A binder for this site has to cover a surface where greasy side chains sit right beside arginines and lysines, so it must bury hydrocarbon without stranding charges. The target was subunit IIA of a PTS fructose transporter from Mycoplasmatota, possibly just one domain of it, and the binder was a helical miniprotein of 94 residues. All structures and binding changes here came from a prediction model, and none were measured at the bench.

Target sequence: MTIHDLIHPGYIQLDLVAQTKMDVIDQMIDILHQHQAIDDIKGFKDDVLDRESISSTGIGFGIGIPHAKSTHVKIPSLIFAKSKEGVPFDSFDGKDAHLFFLIAMPEDGTNAHLKVLAMLSRKLMYEDYRQALFEAKTIEETLDLIYTMNY

Starting binder: SRELEKSKEKIKELINKIMKEGKVSEEDKEELLALAKDYLELAKKAKPSSEEEAKKLASIVEALEVLAEVIEEAPDDEIAIKFNARKALLAMNQ

Predicted structure:
């Protein structure tokens, strides 16, 4: 399984308009459902919110990484969205989040989600990479940047 | 458990040392990885007394699992190691 298996052109929202953490999560889950990656919106959302209740996935630097392992996930998926204005996301640094990665993994007894979390945290710590993602204007530019993540 | 708390304190001390250094030594990376793995093994045996304590433990476990993965896959990426070490420290201090 590679990053190319997880994220596709339809999984990218370049101009997310959202006011709350819940609004971000809802819109990103809708993308999963539209692509048949999940079979139950409410069930998957409950799993994402259960994970979020452990600790915020607003990791600072303008980044949110909502995620869950769930029996409702049919296709392992990574969704990317960005918000020009930013969204309150209960981030560790108290700032709004602008770049969002939603990780949806099946309950298959593996820890594949840890590899994705580690890869994202590694790349997203570099300011030039974050700025490039924020400034990318097309789905193709965005995918090219995301596909540079080693997995 | 007493062993789990001692393991947590060793990790916190090493992370605090690492955050003050201009670079992360190979010895500190190896020690941090070993301490993280020790904690994770102890955590498998833990029996949290409440749902709140289970969530705190789960938060620390996930942070250390990611930190260990970063050290193993990208040992030369000091920025990623320090970031994930700081995240683990925050989870331990909640």
């Amino acid at each position: 399984m590679t990053i190319h298996d997880l994220i596709h052109p339809g999984y990218i929202q370049l101009d997310l308009v959202a006011q709350t953490k819940m609004d971000v999560i809802d819109q990103m889950i809708d993308i999963l459902h539209q692509h048949q990656a999940i079979d139950d919106i409410k069930g998957f959302k409950d799993d994402v919110l259960d994970r979020e209740s452990i600790s915020s996935t607003g990791i600072g630097f303008g980044i949110g990484i909502p995620h869950a392992k769930s029996t409702h996930v049919k296709i392992p998926s990574l969704i990317f969205a960005k918000s020009k204005e930013g969204v309150p996301f209960d981030s560790f640094d108290g700032k709004d989040a602008h770049l969002f990665f939603l990780i949806a993994m099946p309950e298959d007894g593996t820890n594949a989600h840890l590899k994705v979390l580690a890869m994202l945290s590694r790349k997203l710590m570099y300011e030039d990479y974050r700025q490039a993602l924020f400034e990318a204007k097309t789905i193709e530019e965005t995918l090219d940047l995301i596909y540079t993540m080693n997995y | 458990s007493r062993e789990l708390e001692k393991s947590k304190e060793k990790i916190k001390e090493l992370i605090n040392k690492i955050m003050k250094e201009g670079k992360v030594s190979e010895e500190d990376k190896e020690e941090l990885l070993a301490l993280a793995k020790d904690y994770l093994e102890l955590a498998k045996k833990a029996k949290p007394s409440s749902e709140e304590e289970a969530k705190k433990l789960a938060s620390i476990v996930e942070a250390l699992e990611v930190l260990a993965e970063v050290i193993e896959e990208a040992p030369d990426d000091e920025i990623a190691i320090k970031f994930n070490a700081r995240k683990a420290l925050l989870a331990m201090n909640q």

The binder faced the target with helix 3, helix 4 and the loop between them. Each mutant was built on the current lead, initially the starting design, and compared with it. Swaps always refer to binder residues.

The first mutant was K55S, in helix 3, where the lysine only grazed the target's S53 and I54. Predicted binding was much weaker. The model could no longer place the binder with confidence, a larger effect than such faint contacts could explain.

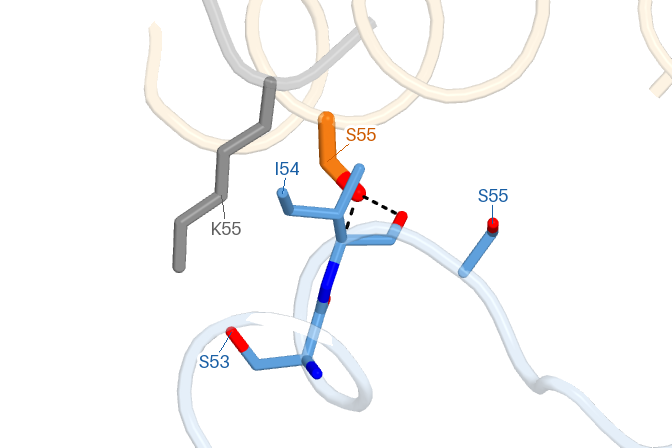
K55S near the target's S53, I54 and S55, with the old side chain in gray, the new one in orange and target residues in blue. Throughout, dashed lines are the polar contacts of just the one model drawn; the text counts only contacts that most of the models share.

A74S added a hydroxyl to a loop alanine that rested against the target's R122. The modelled interaction got weaker. The serine hydrogen-bonded to R122 and the binder's V70 moved into contact with it too, but the salt bridge from the binder's D77 to that arginine disappeared. A neutral hydrogen bond was probably poor compensation for a charge pair.

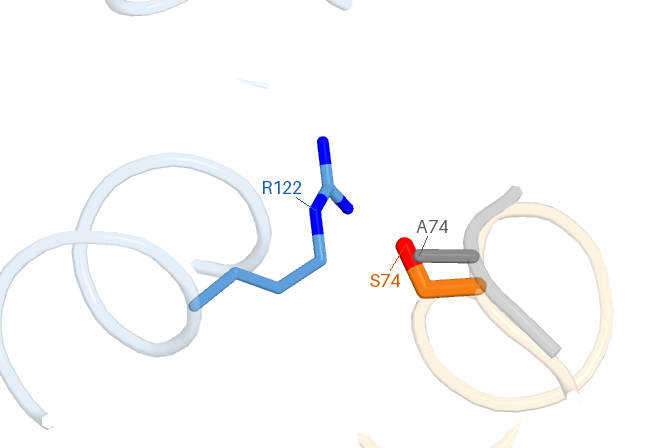
A74S beside the target's R122.

In helix 4, L90Y replaced a leucine that leaned on the target's F92. Predicted binding was stronger, and this mutant became the current lead. The tyrosine met the same partner, so the likely gain lay in the quality of the contact: an aromatic ring offers a phenylalanine a broader, flatter surface than leucine does.

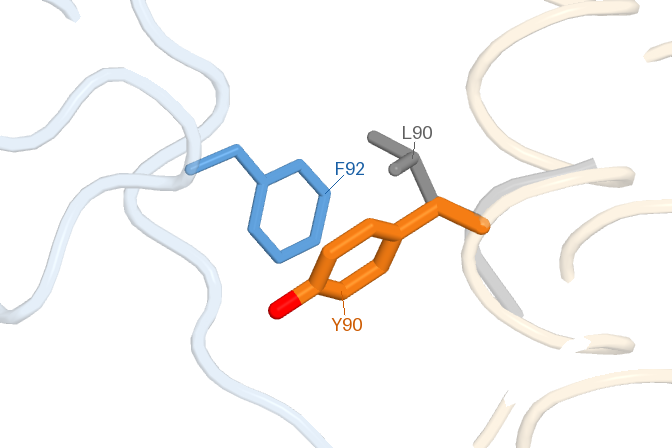
L90Y beside the target's F92.

D77S changed the loop aspartate that formed a salt bridge with the target's R122 and a hydrogen bond with its Y126. The modelled interaction became far weaker. Serine still touched R122 but made neither polar bond, and the binder's A80 lost contact with the arginine. A short, neutral hydroxyl apparently could not do the work of a carboxylate.

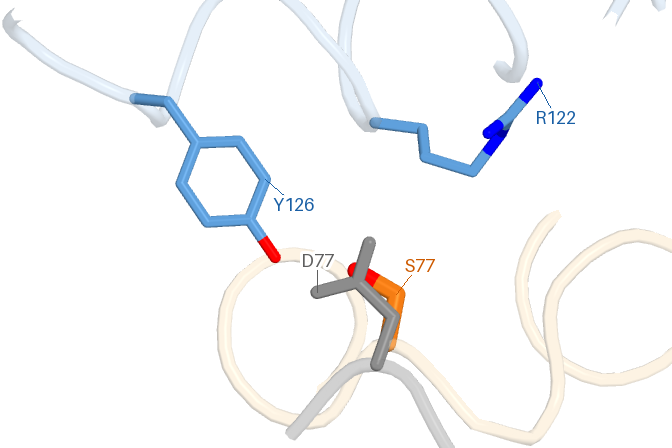
D77S with the target's R122 and Y126.

D77M put a long, nonpolar side chain in place of that same aspartate. This left predicted binding much weaker. Methionine lay against both R122 and Y126, without either polar bond. The binder's I79 traded the target's Y126 for M125, and the binder's A58 came away from the target's I54. Together with the serine result, this suggested that the position needed the acid's charge and hydrogen bonding, whatever space was filled.

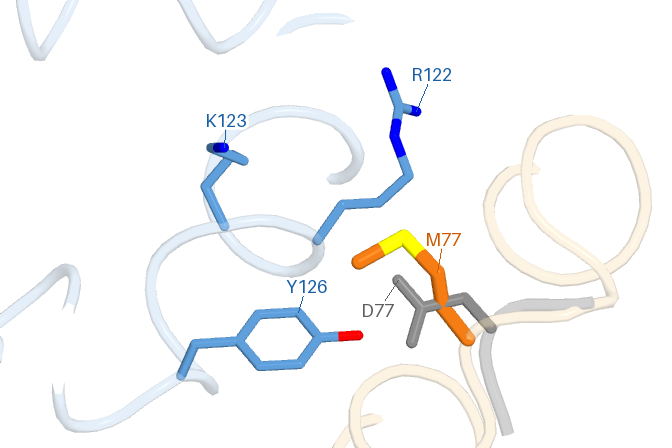
D77M with the target's R122, K123 and Y126.

Back in helix 3, E65D shortened a glutamate that lay against the target's L114. The modelled interaction weakened sharply. Aspartate still touched L114 and no other contact changed, so the contacts gave no clear explanation. Possibly the missing methylene brought the charge too near the leucine, or aspartate's lower helix propensity mattered.

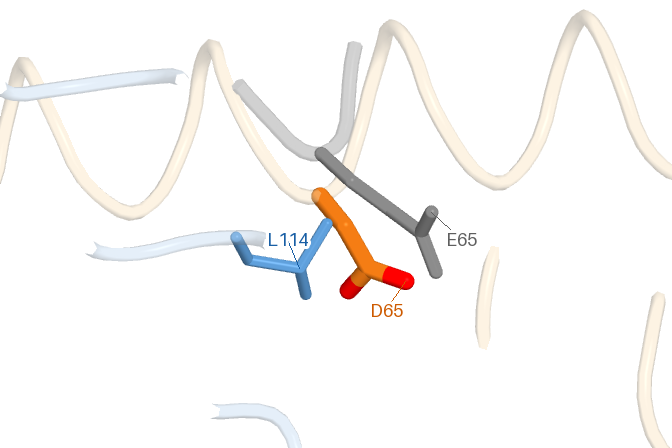
E65D beside the target's L114.

F83L replaced the helix 4 phenylalanine that nestled among the target's I59, F61 and M125. Predicted binding was far weaker, and no reliable binding mode emerged. Leucine is hydrophobic too, but it was probably too small to span this patch as the ring had.

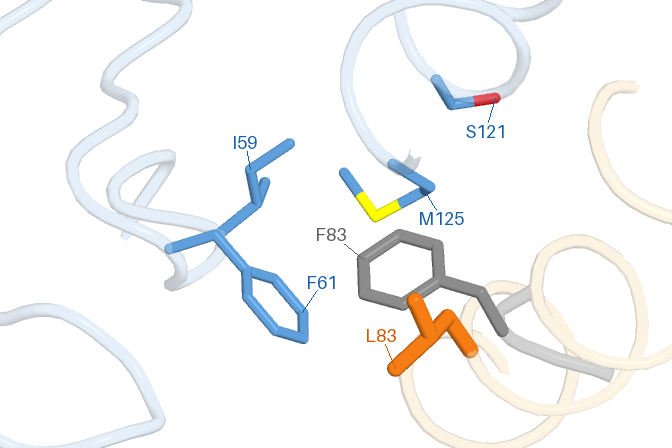
F83L among the target's I59, F61, S121 and M125.

A58V+Y90F enlarged a helix 3 alanine that touched the target's I54 and removed the hydroxyl from the tyrosine on the target's F92. Together they made the modelled interaction much weaker. F90 stayed on F92, but V58 had no consistent partner, and the binder's D77 lost its salt bridge to the target's R122. A branched valine may have fitted badly where alanine sat close, though neither swap was tested alone and either could have contributed.

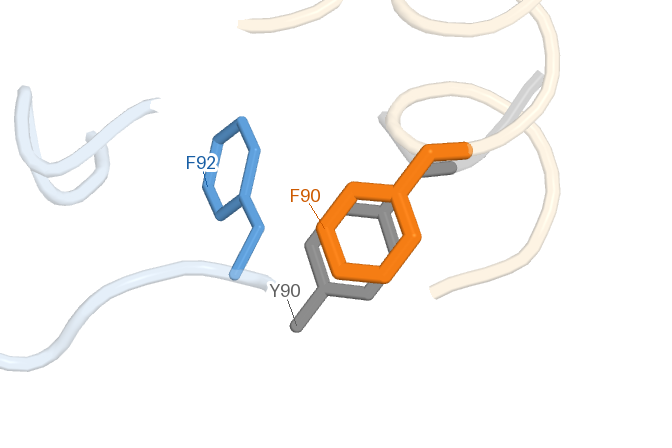
Y90F, from the A58V+Y90F mutant, beside the target's F92.

E62D+Y90L shortened the helix 3 glutamate that paired with the target's R51 and hydrogen-bonded to its H67, and returned the tyrosine on the target's F92 to leucine. Predicted binding fell steeply, and the model found no convincing placement for the binder. Leucine had already done less well than tyrosine here, but the starting design had docked with it. That cast suspicion on the aspartate's shorter reach, although the pair could not separate the two effects.

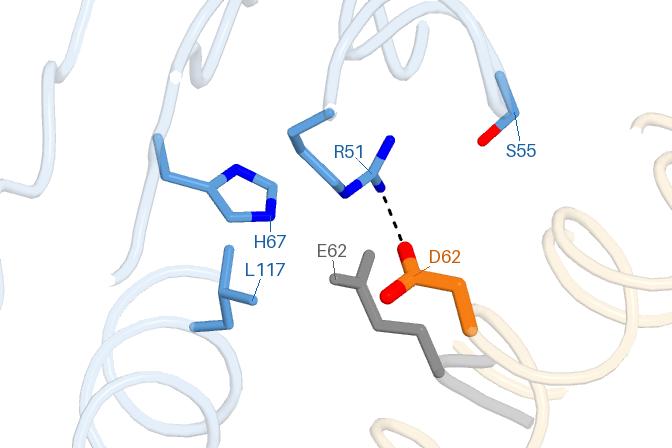
E62D, from the E62D+Y90L mutant, with the target's R51, S55, H67 and L117.

A91E put a glutamate at a helix 4 position where alanine had no regular contact with the target. The modelled interaction got stronger, making this the current lead. The glutamate itself only brushed the target's S55, but the binder's K55 gained a hydrogen bond to the target's S53, and the binder's I79 settled against the target's M125. The benefit may have been indirect, through slightly better seating of the whole binder.

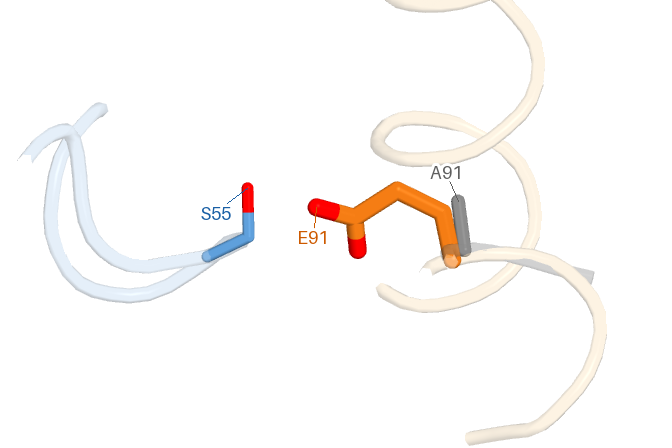
A91E near the target's S55.

Y90V exchanged the tyrosine on the target's F92 for a small, branched side chain. Predicted binding was weaker. Valine made no lasting contact with the target, and the hydrogen bond from the binder's K55 to the target's S53 was lost. The position seemed to need enough length to reach F92.

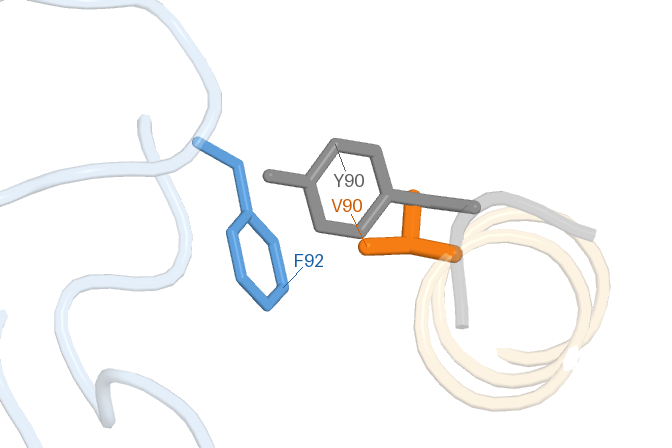
Y90V near the target's F92.

E62Q kept the length but removed the charge of the glutamate that held the target's R51 and H67. The modelled interaction got much weaker. Glutamine hydrogen-bonded to R51 and touched the target's I54, but the salt bridge and the bond to H67 were gone, as were the contacts of the binder's K55 with the target's S53 and I54. Since the shape hardly changed, the negative charge was the likely requirement.

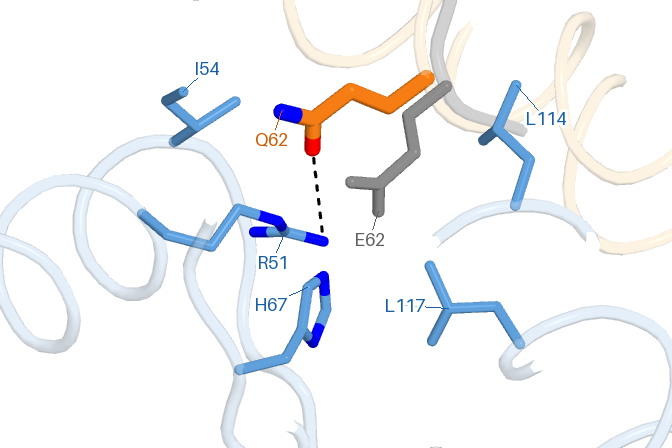
E62Q with the target's R51, I54, H67, L114 and L117.

K55S was then tried on the current lead, in which the lysine hydrogen-bonded to the target's S53 and lay along both S53 and I54. Predicted binding was much weaker. Serine made only a glancing contact with I54, and the binder's I79 left the target's M125. Lysine's long chain and terminal amine probably reached a part of the target that serine could not.

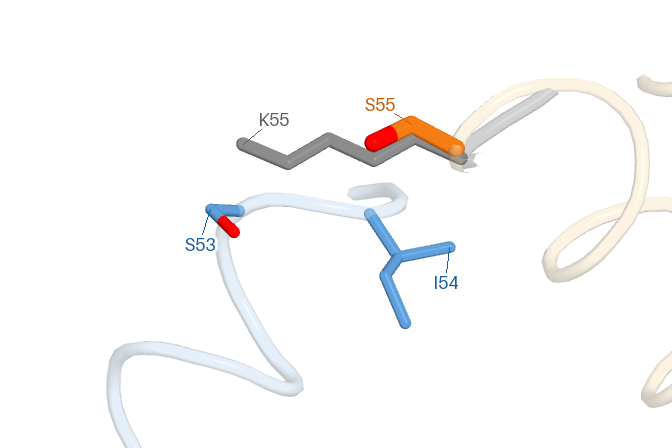
K55S with the target's S53 and I54.

K87Y replaced a helix 4 lysine that lay against the target's F92. The result was a far weaker modelled interaction. Tyrosine hydrogen-bonded to the backbone of the target's S56 and touched its I59, while the binder's R86 took up contact with F92. These new contacts did not account for the loss, though a rigid ring may have suited the space less well than a flexible chain.

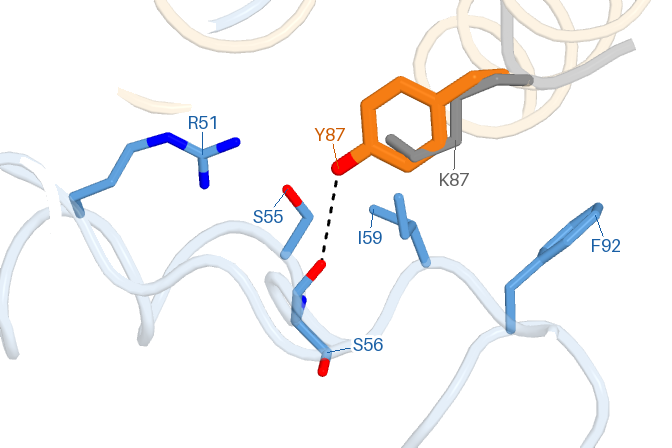
K87Y with the target's R51, S55, S56, I59 and F92.

S59G+E69I changed two helix 3 residues: a serine that touched the target's I54, and a glutamate that lay against the target's K115 and A118 and formed a salt bridge with that lysine. Predicted binding was stronger, and the double mutant became the current lead. Glycine kept only marginal contact with I54, while isoleucine covered the target's L114 as well as K115 and A118. The binder's E91 also gained a hydrogen bond to the target's S55. Extra nonpolar contact may have outweighed the lost salt bridge, or glycine may have allowed a closer approach, but neither swap could be credited separately.

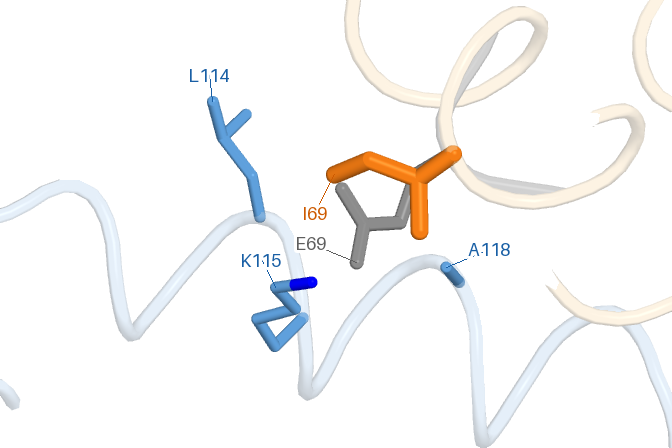
E69I, from the S59G+E69I mutant, with the target's L114, K115 and A118.

F83L was repeated in this background, where the phenylalanine touched the target's I59, F61, S121 and M125. The modelled interaction got weaker. This time the binder stayed docked, with leucine reaching only M125. The binder's I79 lost that methionine, while its V70 picked up the target's R122. As before, the smaller side chain seemed unable to cover the patch.

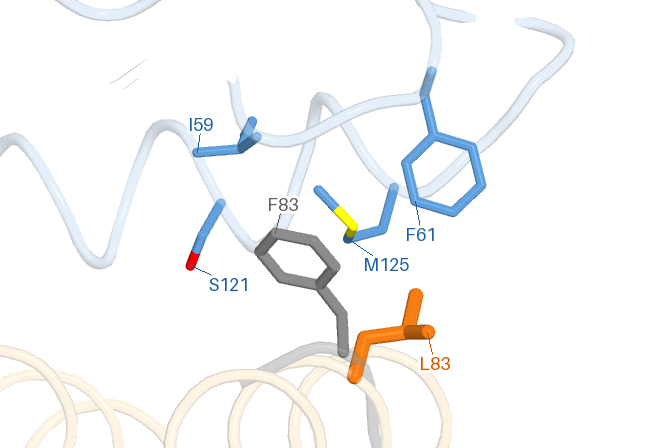
F83L with the target's I59, F61, S121 and M125.

E27K reversed a charge in helix 2, at a position with no consistent target contact. Predicted binding was essentially unchanged, and the swap was not kept. The lysine found no partner either. Elsewhere, the binder's E62 gained packing against the target's H67, while its K55 and A58 lost packing against the target's S53 and I54, respectively. Position 27 was probably too remote for its charge to matter much.

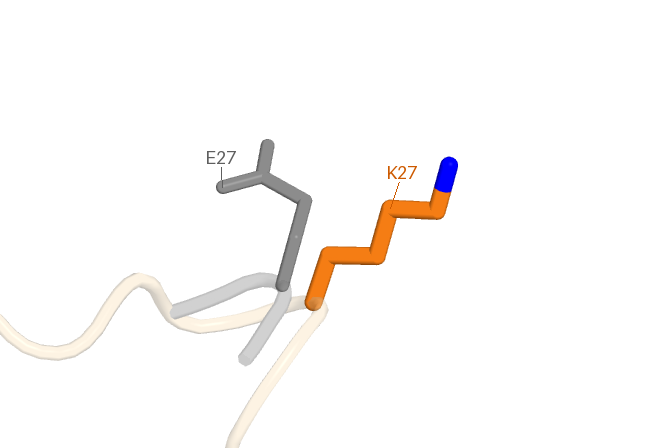
E27K, with no target residue close enough to be drawn.

K23R exchanged one basic side chain for another at a loop position that did not engage the target. The modelled interaction stayed about the same, so the current lead stood. Arginine made no regular contact either, as might be expected for a conservative swap away from the interface.

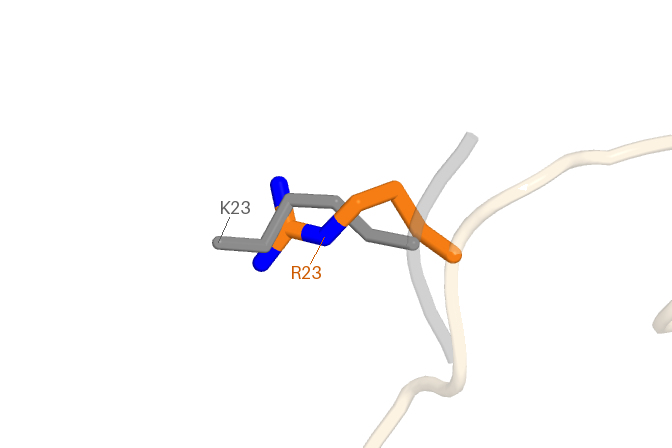
K23R, with no target residue near enough to show.

The best design overall was therefore the start with S59G+E69I+Y90 in place, that is, S59G+E69I+L90Y+A91E. Its predicted binding was far stronger than that of the starting design, and its interface was modelled with confidence.

Final binder: SRELEKSKEKIKELINKIMKEGKVSEEDKEELLALAKDYLELAKKAKPSSEEEAKKLAGIVEALEVLAIVIEEAPDDEIAIKFNARKALYEMNQ

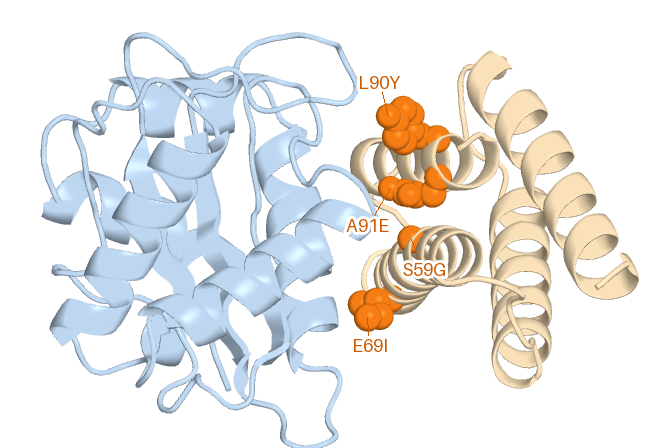
The whole final complex, with the target in pale blue, the binder in pale orange and side chains that differ from the start as orange spheres.

For this target, the predictions favored two acidic anchors: the binder's E62 against the target's R51 and H67, and its D77 against the target's R122 and Y126. They also favored aromatic rings, with F83 on the target's I59, F61 and M125, and Y90 on its F92. Long, flexible side chains did best at binder positions 55, 65 and 87, as lysine, glutamate and lysine. A glutamate at 91 helped near the target's S55, and isoleucine at 69, tested only together with glycine at 59, suited the surface formed by the target's L114, K115 and A118. In the final model, the binder's E73 paired with that K115 and its N84 hydrogen-bonded to the target's S121, though neither position was varied.

The predictions argued against neutralizing either anchor, shrinking the rings, shortening K55 or E65, putting tyrosine at 87, or adding a hydroxyl at 74 beside the target's R122. Valine at 58 and aspartate at 62 were suspect, but appeared only in double mutants. Several mutants gained a hydrogen bond and still had weaker predicted binding, so any new contact is best weighed against the ones it displaces.